# Designing a minibinder against phosphoenolpyruvate--glycerone phosphotransferase

The target is phosphoenolpyruvate--glycerone phosphotransferase from Eubacterium.

Target sequence: MLNKQDVYQMLEKVTDVFNERKEFLSELDAKVGDGDHGYSIARGCTAGMKAISDLDEQASISDLFRVYGRTLTCEVGGAMGPLFGLIFTEMGVATQKIEVFGVKDLLNGLNCAKKEILELGGASPGDKTMVDAIVPTVETLKQAIDTGKTDNEVLTLCVDAAKKGVEATIPMVARRGRSKYLREKSVGYQDAGATSFYTLIGVLAESLKEN

Starting binder: MKSYDELKELFEEFKKLFFEFYDKEFESEKEREEEREELKSIFEDLYSEIKKAGFERLAFRAFVLKKIHL

Structure prediction before any mutation:
């Protein structure tokens, strides 16, 4: 379980990882979009990290997530950037009055995020988006917790479900994108938004396993 | 001034209208942009009302919808 300082450090690691991976994620996005996804996410994470570094020491875990996510949502563009920010803002909503962050809180946060991403994004499973990774991840996380698996088992299954969600996007035809020609040419490449979600889940799971 | 429930219903109706537009086929990009600008104008009025009413979570959800789509 993570205390406030652990959550702060986890968000710092998220920021570092997305800055390291921004070119790769943008190359995936270029198959159907403008090729800016990775750069936009990294810029948003950097701004979010700056914003939480300015919070006073009374800030809660919920405040860290809400400020990080809101700042990210304001700074990023494109269809997937603001949806990525919702993951953090909904984590903030789900962690009000929480002083430690564990796998049940991760489930509650991701479930809230899934609902908002579905409602505001307009995509469905099969459309080749972040939805194709987040939906099976939330379902797996809930089932693992409900069947009494250990925290480490839950987190391992969570990462595996996100990875499989990304892999499932490879044969899909993108429903969104600049042209029908580009959307059809996206077959054979993993979705950038789904890959960003998987990348995030990897950092969150590693942080939760180490504490 | 509209209630939270009235504004939430208008927001849900706008989402439906927008997603129907989003899936629509247009004869030209000019026609698509013209309809998009009309939807943007309708949304800005709704968004202004939501902000003035002070319903912060609904306002943030409306901001996200705008940011993603408009």
């Amino acid at each position: 379980m993570l205390n406030k300082q652990d959550v702060y450090q986890m968000l710092e690691k998220v920021t570092d990882v997305f800055n390291e991976r921004k070119e790769f994620l943008s190359e995936l996005d270029a198959k159907v979009g403008d090729g800016d996804h990775g750069y936009s996410i990294a810029r948003g994470c950097t701004a979010g990290m700056k914003a939480i570094s300015d919070l006073d020491e009374q800030a809660s875990i919920s405040d860290l997530f809400r400020v990080y996510g809101r700042t990210l949502t304001c700074e990023v563009g494109g269809a997937m950037g603001p949806l990525f920010g919702l993951i953090f803002t909904e984590m903030g909503v789900a962690t009000q009055k929480i002083e430690v962050f564990g796998v049940k809180d991760l489930l509650n946060g991701l479930n809230c995020a899934k609902k908002e991403i579905l409602e505001l994004g307009g995509a469905s499973p099969g459309d080749k988006t972040m939805v194709d990774a987040i939906v099976p991840t939330v379902e797996t996380l809930k089932q693992a917790i409900d069947t009494g698996k250990t925290d480490n088992e839950v987190l391992t299954l969570c990462v595996d479900a996100a990875k499989k969600g990304v892999e499932a996007t490879i044969p899909m035809v993108a429903r969104r994108g600049r042209s029908k020609y580009l959307r059809e040419k996206s077959v054979g490449y993993q979705d950038a938004g789904a890959t960003s979600f998987y990348t995030l889940i990897g950092v969150l799971a590693e942080s939760l396993k180490e504490n | 001034m509209k209630s939270y429930d009235e504004l939430k219903e208008l927001f849900e109706e706008f989402k439906k209208l927008f997603f129907e537009f989003y899936d629509k086929e247009f004869e030209s990009e000019k026609e698509r942009e013209e309809e998009r600008e009309e939807l943007k104008s309708i949304f800005e009025d709704l968004y202004s009302e939501i902000k003035k009413a002070g319903f912060e979570r609904l306002a943030f959800r409306a901001f996200v919808l705008k940011k993603i789509h408009l």

Nothing here is measured: every structure and every effect on binding is a model's prediction.

## Helix 3 and its partner, helix 1

Should the binder carry K67I, its affinity is predicted to fall below that of the starting design, which remains the incumbent, or best design so far. Near the end of helix 3, binder Lys67 hydrogen-bonds to the backbone of target Cys74 and Val76 and rests against Cys74 and Pro82. Isoleucine keeps only the Pro82 contact, probably because it lacks both the reach and the amino group of lysine.

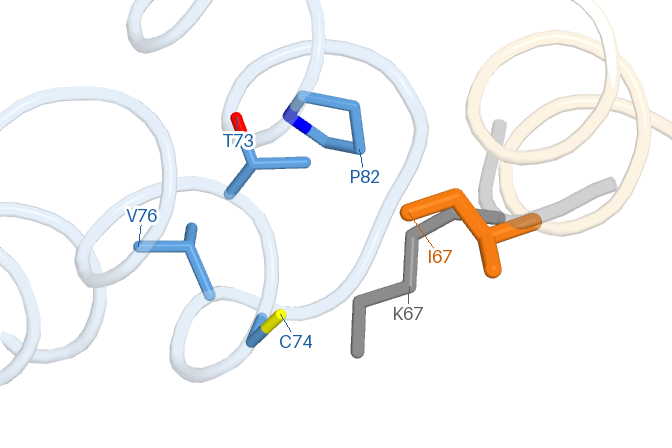
K67I beside target Cys74, Val76 and Pro82, with the old side chain gray, the new one orange and target residues blue. Only one of the repeated predictions is pictured each time, with dashes for its possible hydrogen bonds; the description keeps to bonds found in a majority of the models.

The predicted affinity conferred by F11Y, D23I and R57Y trails the incumbent's by far. In the incumbent's helix 1, Phe11 lies against target Leu120 and Asp23 pairs with target Arg175 and Arg176; in helix 3, Arg57 pairs with target Glu90. The variant has no reliable modelled placement. Removing charged partners is a plausible cause, but no single edit can be blamed.

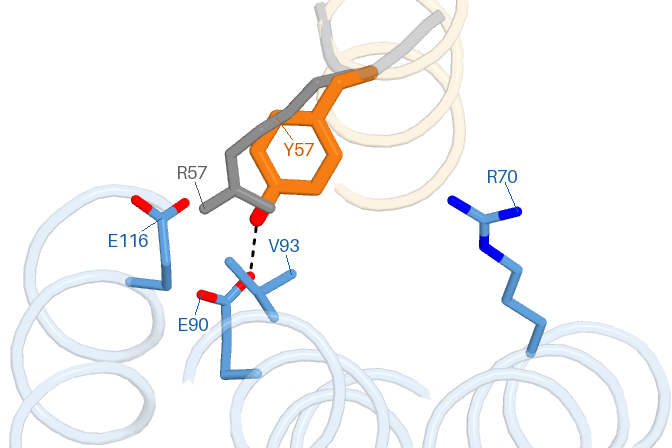
R57Y with target Arg70, Glu90, Val93 and Glu116.

For F19Y, F60L and R61K together, the computed effect on binding is unfavorable. In helix 1, binder Tyr19 trades packing on target Gly121 and Gly122 for a hydrogen bond to the Leu120 backbone. Binder Leu60 keeps target Thr73 and Thr89 but exchanges Arg70 for Leu86. Binder Lys61 retains the salt bridge to target Glu116 and loses the one to Glu119, perhaps because lysine spans neighboring acids less readily than arginine.

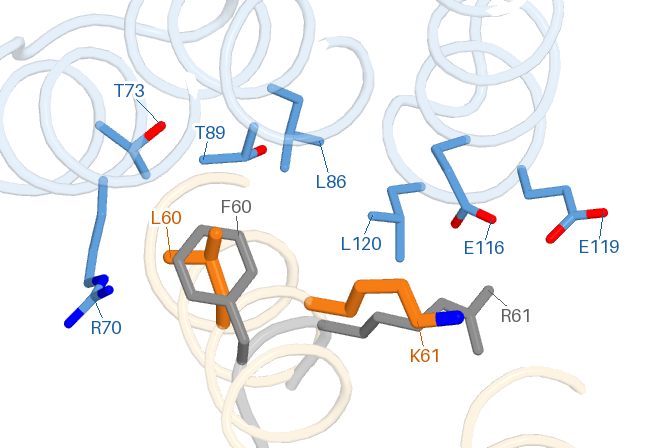
F60L and R61K among target Arg70, Thr73, Leu86, Thr89, Glu116, Glu119 and Leu120.

## Around target Glu119 and Cys74

Should the binder carry E12T, its affinity is expected to hold steady. Binder Glu12, in helix 1, sits near the like charge of target Glu119, whereas threonine makes no lasting contact. Any repulsion seems to cost little, and the incumbent stays.

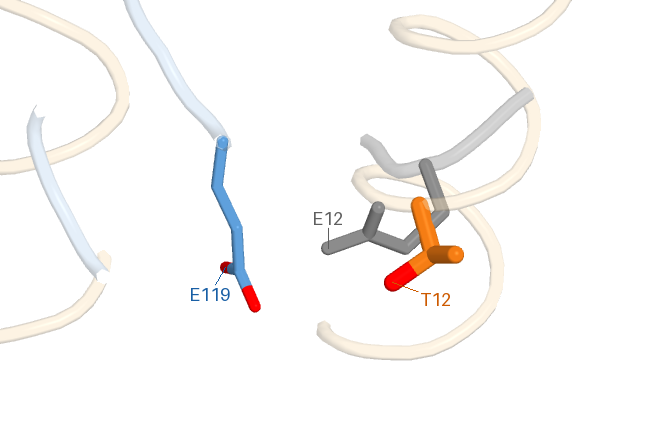
E12T near target Glu119.

The modelled affinity conferred by R61N, L65V and K67Y falls far short of the incumbent's. These helix 3 edits replace the arginine that bridges target Glu116 and Glu119, shorten a leucine touching target Leu120, and remove the lysine that binds the target backbone. The model cannot place this variant with confidence, and the individual costs remain unknown.

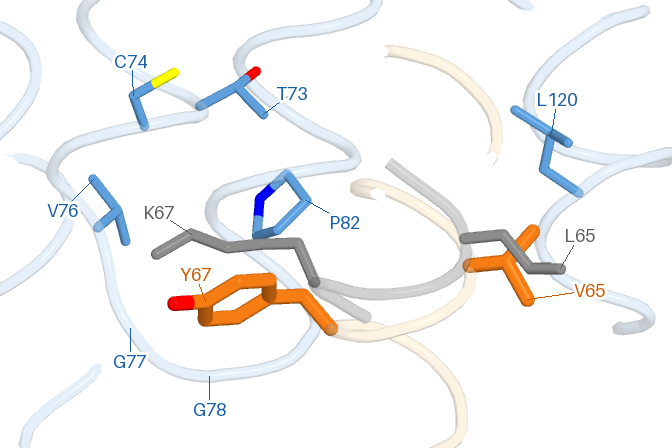
K67Y and L65V with target Cys74, Val76, Pro82 and Leu120.

For F60A, the predicted effect on binding is essentially null, so the edit is not kept. Binder Phe60 covers target Arg70, Thr73 and Thr89, and alanine gives up all of this, while the helix end adjusts against target Leu120 and Gly121. Despite its size, the ring appears dispensable.

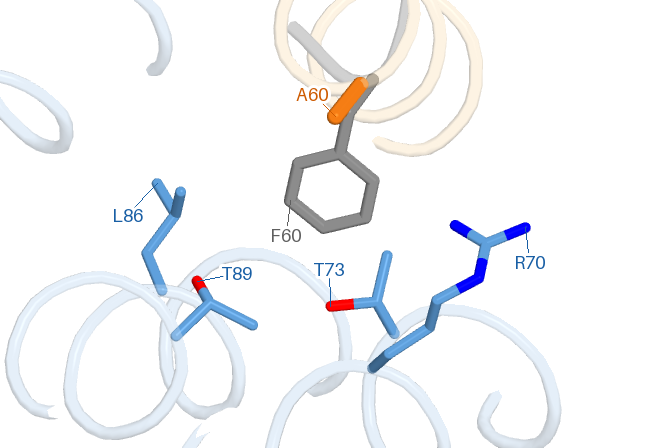
F60A opposite target Arg70, Thr73, Leu86 and Thr89.

Should the binder carry K15R, Y22P and K67Y, its computed affinity drops steeply. Binder Arg15 only grazes target Glu119, where lysine forms a salt bridge. Binder Pro22 loses tyrosine's hydrogen bond and packing with target Arg176, and proline may also distort helix 1. Binder Tyr67 reaches target Val76, Gly77 and Pro82 but releases Cys74. Any of these could contribute.

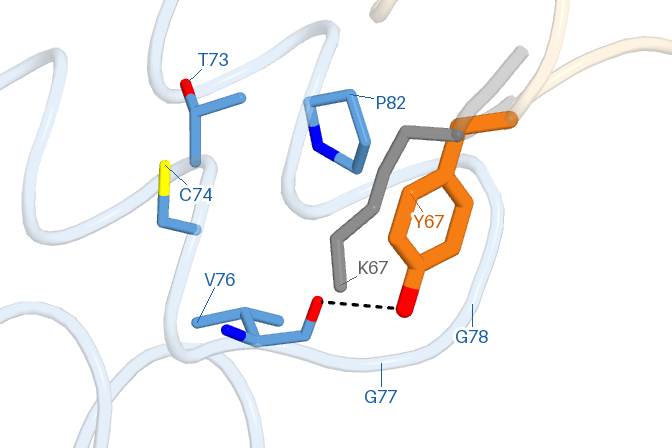
K67Y beside target Cys74, Val76, Gly77 and Pro82.

## The contact face of helix 3

The predicted affinity conferred by R61E lies far below the incumbent's, and no dependable complex emerges. Binder Arg61 forms salt bridges with target Glu116 and Glu119. Glutamate would put a negative charge beside both acids, so attraction presumably becomes repulsion.

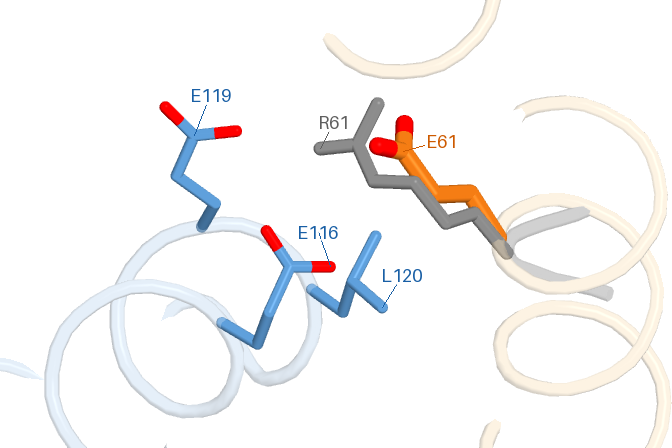
R61E, laid onto the earlier design's pose, with target Glu116, Glu119 and Leu120.

For R57H, the modelled effect on binding is unfavorable. Binder Arg57 forms a salt bridge with target Glu90, which histidine scarcely reaches. Shorter and mostly uncharged at neutral pH, histidine seems a poor substitute here.

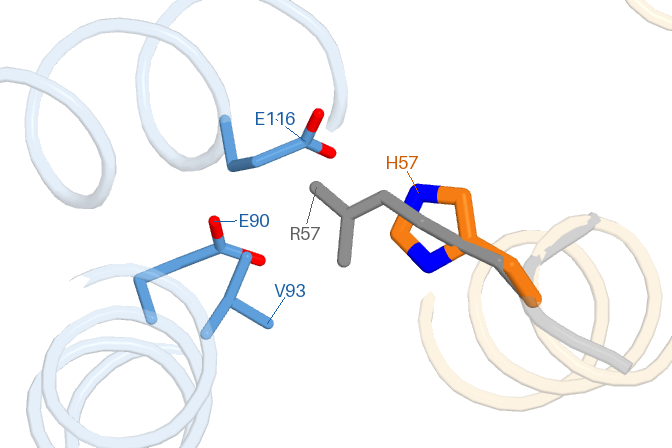
R57H with target Glu90, Val93 and Glu116.

Should the binder carry F63Q, I68F and H69Q, its affinity is expected to fall sharply. In the incumbent, Phe63 covers target Thr73 and Cys74, Ile68 nestles against target Ala79, Pro82 and Leu83, and His69 hydrogen-bonds to the target's Leu120 backbone. The variant's placement is uncertain. Lost packing at position 63 or crowding at 68 might be responsible.

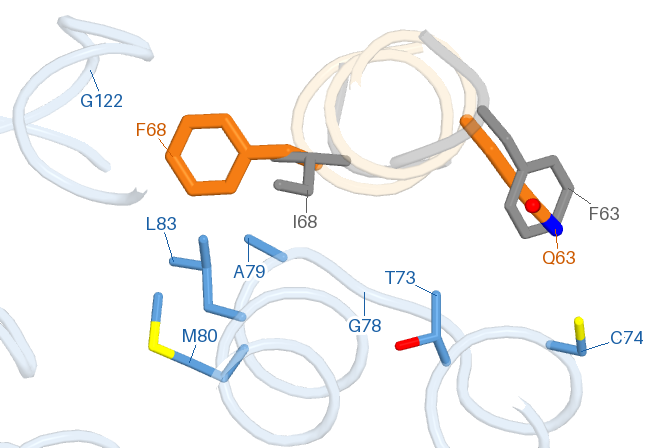
I68F and F63Q with target Thr73, Cys74, Ala79 and Leu83.

## Helix 1 beside target Arg176 and Glu119

The predicted affinity conferred by Y22A exceeds the incumbent's, and this variant takes its place. Alanine surrenders tyrosine's contacts with target Arg176, but its backbone hydrogen-bonds to target Lys180. Binder Phe19, Arg61 and Ile68 all gain packing on target Leu120, although the binder's salt bridges from Asp23 to Arg175 and from Arg61 to Glu119 lapse. Removing the bulky ring may let the helices settle around Leu120.

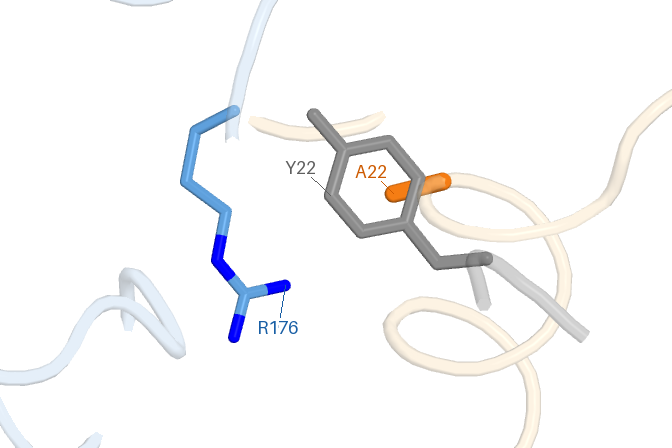
Y22A near target Arg176.

For A22V, D23E and F60M together, the computed effect on binding is unfavorable. Binder Val22 loses the backbone bond to target Lys180, and Glu23 loses the salt bridge to target Arg176 despite keeping its charge. Binder Met60 stays on target Arg70 and exchanges Thr89 for Thr73. The larger side chains may unseat helix 1, though the edits cannot be separated.

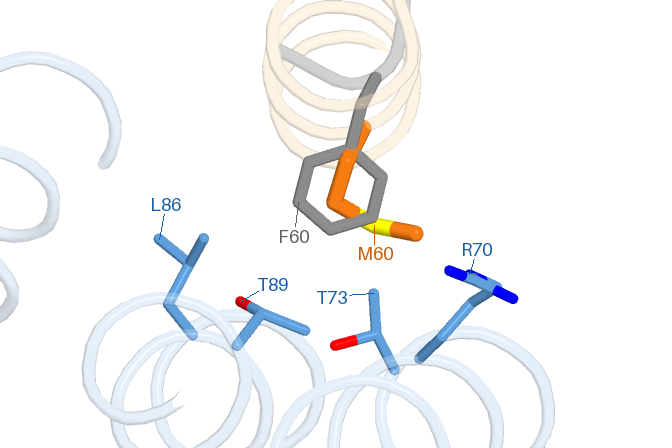
F60M with target Arg70, Thr73, Leu86 and Thr89.

Should the binder carry E12Q, its predicted affinity barely moves. Binder Gln12 replaces a like-charge encounter with a hydrogen bond to target Glu119. The chemistry looks better matched, yet brings no clear benefit, and the Y22A design remains the incumbent.

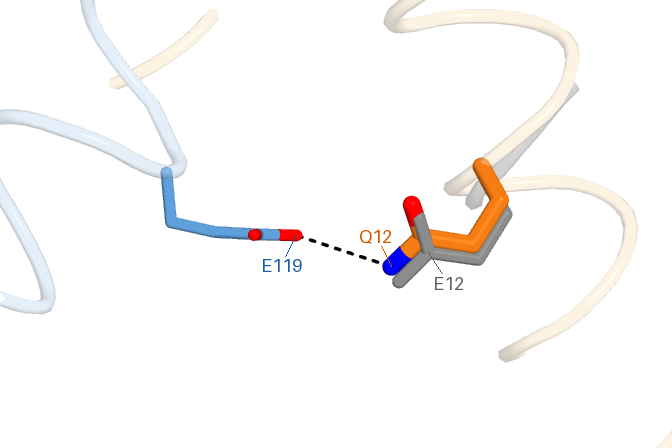
E12Q beside target Glu119.

## Around target Leu120 and Arg70

The modelled affinity conferred by K15L, F60D and V64T surpasses the incumbent's, and all three edits are carried forward. Binder Leu15 exchanges a salt bridge with target Glu119 for nonpolar packing on Leu120. Binder Asp60 forms a salt bridge with target Arg70, complementing a charge that phenylalanine only leans against. Binder Thr64, similar in shape to valine, keeps target Leu86 and Leu120. The salt bridges to target Arg175 and, from binder Arg61, to Glu119 return, while the bonds to Arg176 and Lys180 go. The gain belongs to the combination.

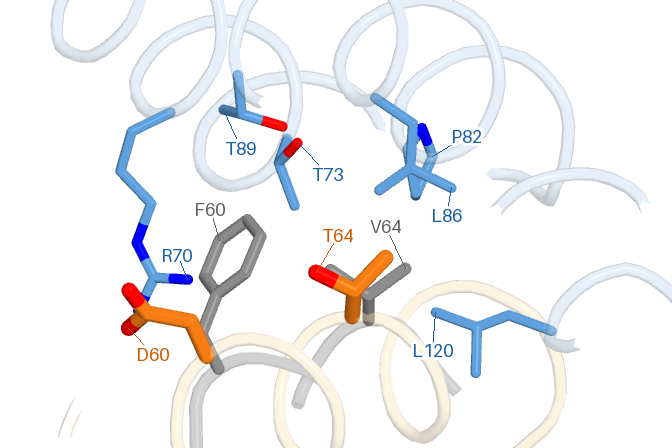
V64T and F60D with target Arg70, Thr73, Leu86, Thr89 and Leu120.

For E12Q on this new incumbent, the predicted effect on binding is strongly unfavorable. Binder Glu12 now has no persistent target contact, and glutamine again hydrogen-bonds to target Glu119. Meanwhile, binder Phe63, Thr64 and Lys67 lose packing on target Arg70, Leu86 and Thr73, respectively. Other contacts form, so the size of the drop is not well explained. An edit that is neutral in one background can be costly in another.

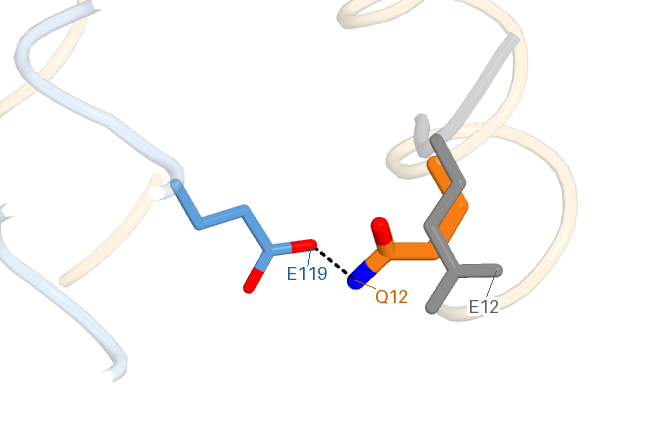
E12Q with target Glu119.

Should the binder carry L10E, F19H and E38A, its affinity is expected to stay about level, leaving the incumbent in place. Binder positions 10, in helix 1, and 38, in helix 2, have no stable target contact before or after. Binder His19 keeps target Gly122 and swaps packing on Leu120 and Gly121 for a hydrogen bond to the Glu119 backbone, possibly an even trade.

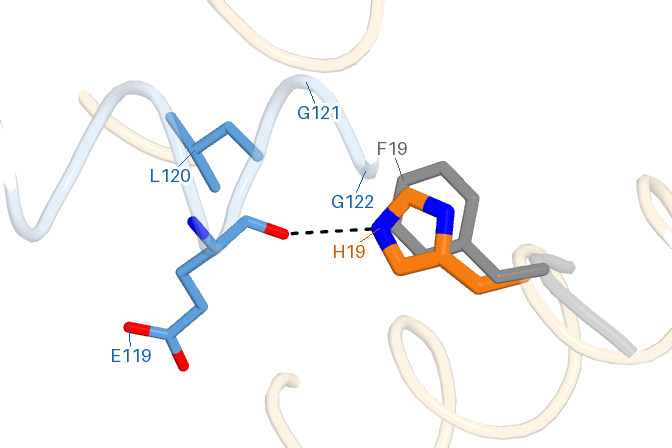
F19H with target Glu119, Leu120, Gly121 and Gly122.

## What the target asks of a binder

The best design carries K15L, Y22A, F60D and V64T. Its interface is confidently modelled, and its predicted binding is far better than that of the starting design.

Final binder: MKSYDELKELFEEFLKLFFEFADKEFESEKEREEEREELKSIFEDLYSEIKKAGFERLADRAFTLKKIHL

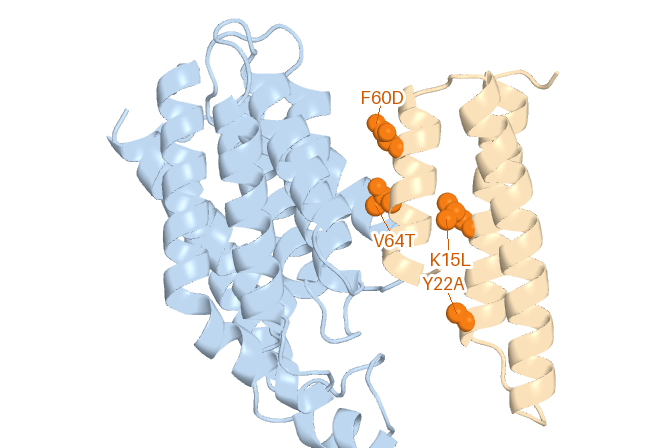
The final complex, with the target pale blue, the binder pale orange and side chains that differ from the start as orange spheres.

The predictions favor a largely nonpolar cluster around target Leu120, supplied by binder Phe11, Leu15, Phe19, Thr64, Leu65 and Ile68, with His69 bonding to that residue's backbone. Binder Phe63 and Lys67 cover target Thr73 and Cys74, and Ile68 also meets Pro82 and Leu83. Many of these positions are never varied alone, so their individual worth is uncertain.

Around this core, the predictions favor complementary charges: binder Arg61 facing target Glu116 and Glu119, Arg57 facing Glu90, and acids at 23, 56 and 60 facing Arg175, Arg66 and Arg70. Binder position 22 fares best as a small alanine, and position 60 needs no aromatic ring. The predictions argue against an acid at 61, histidine at 57, isoleucine at 67 and, in the final background, glutamine at 12.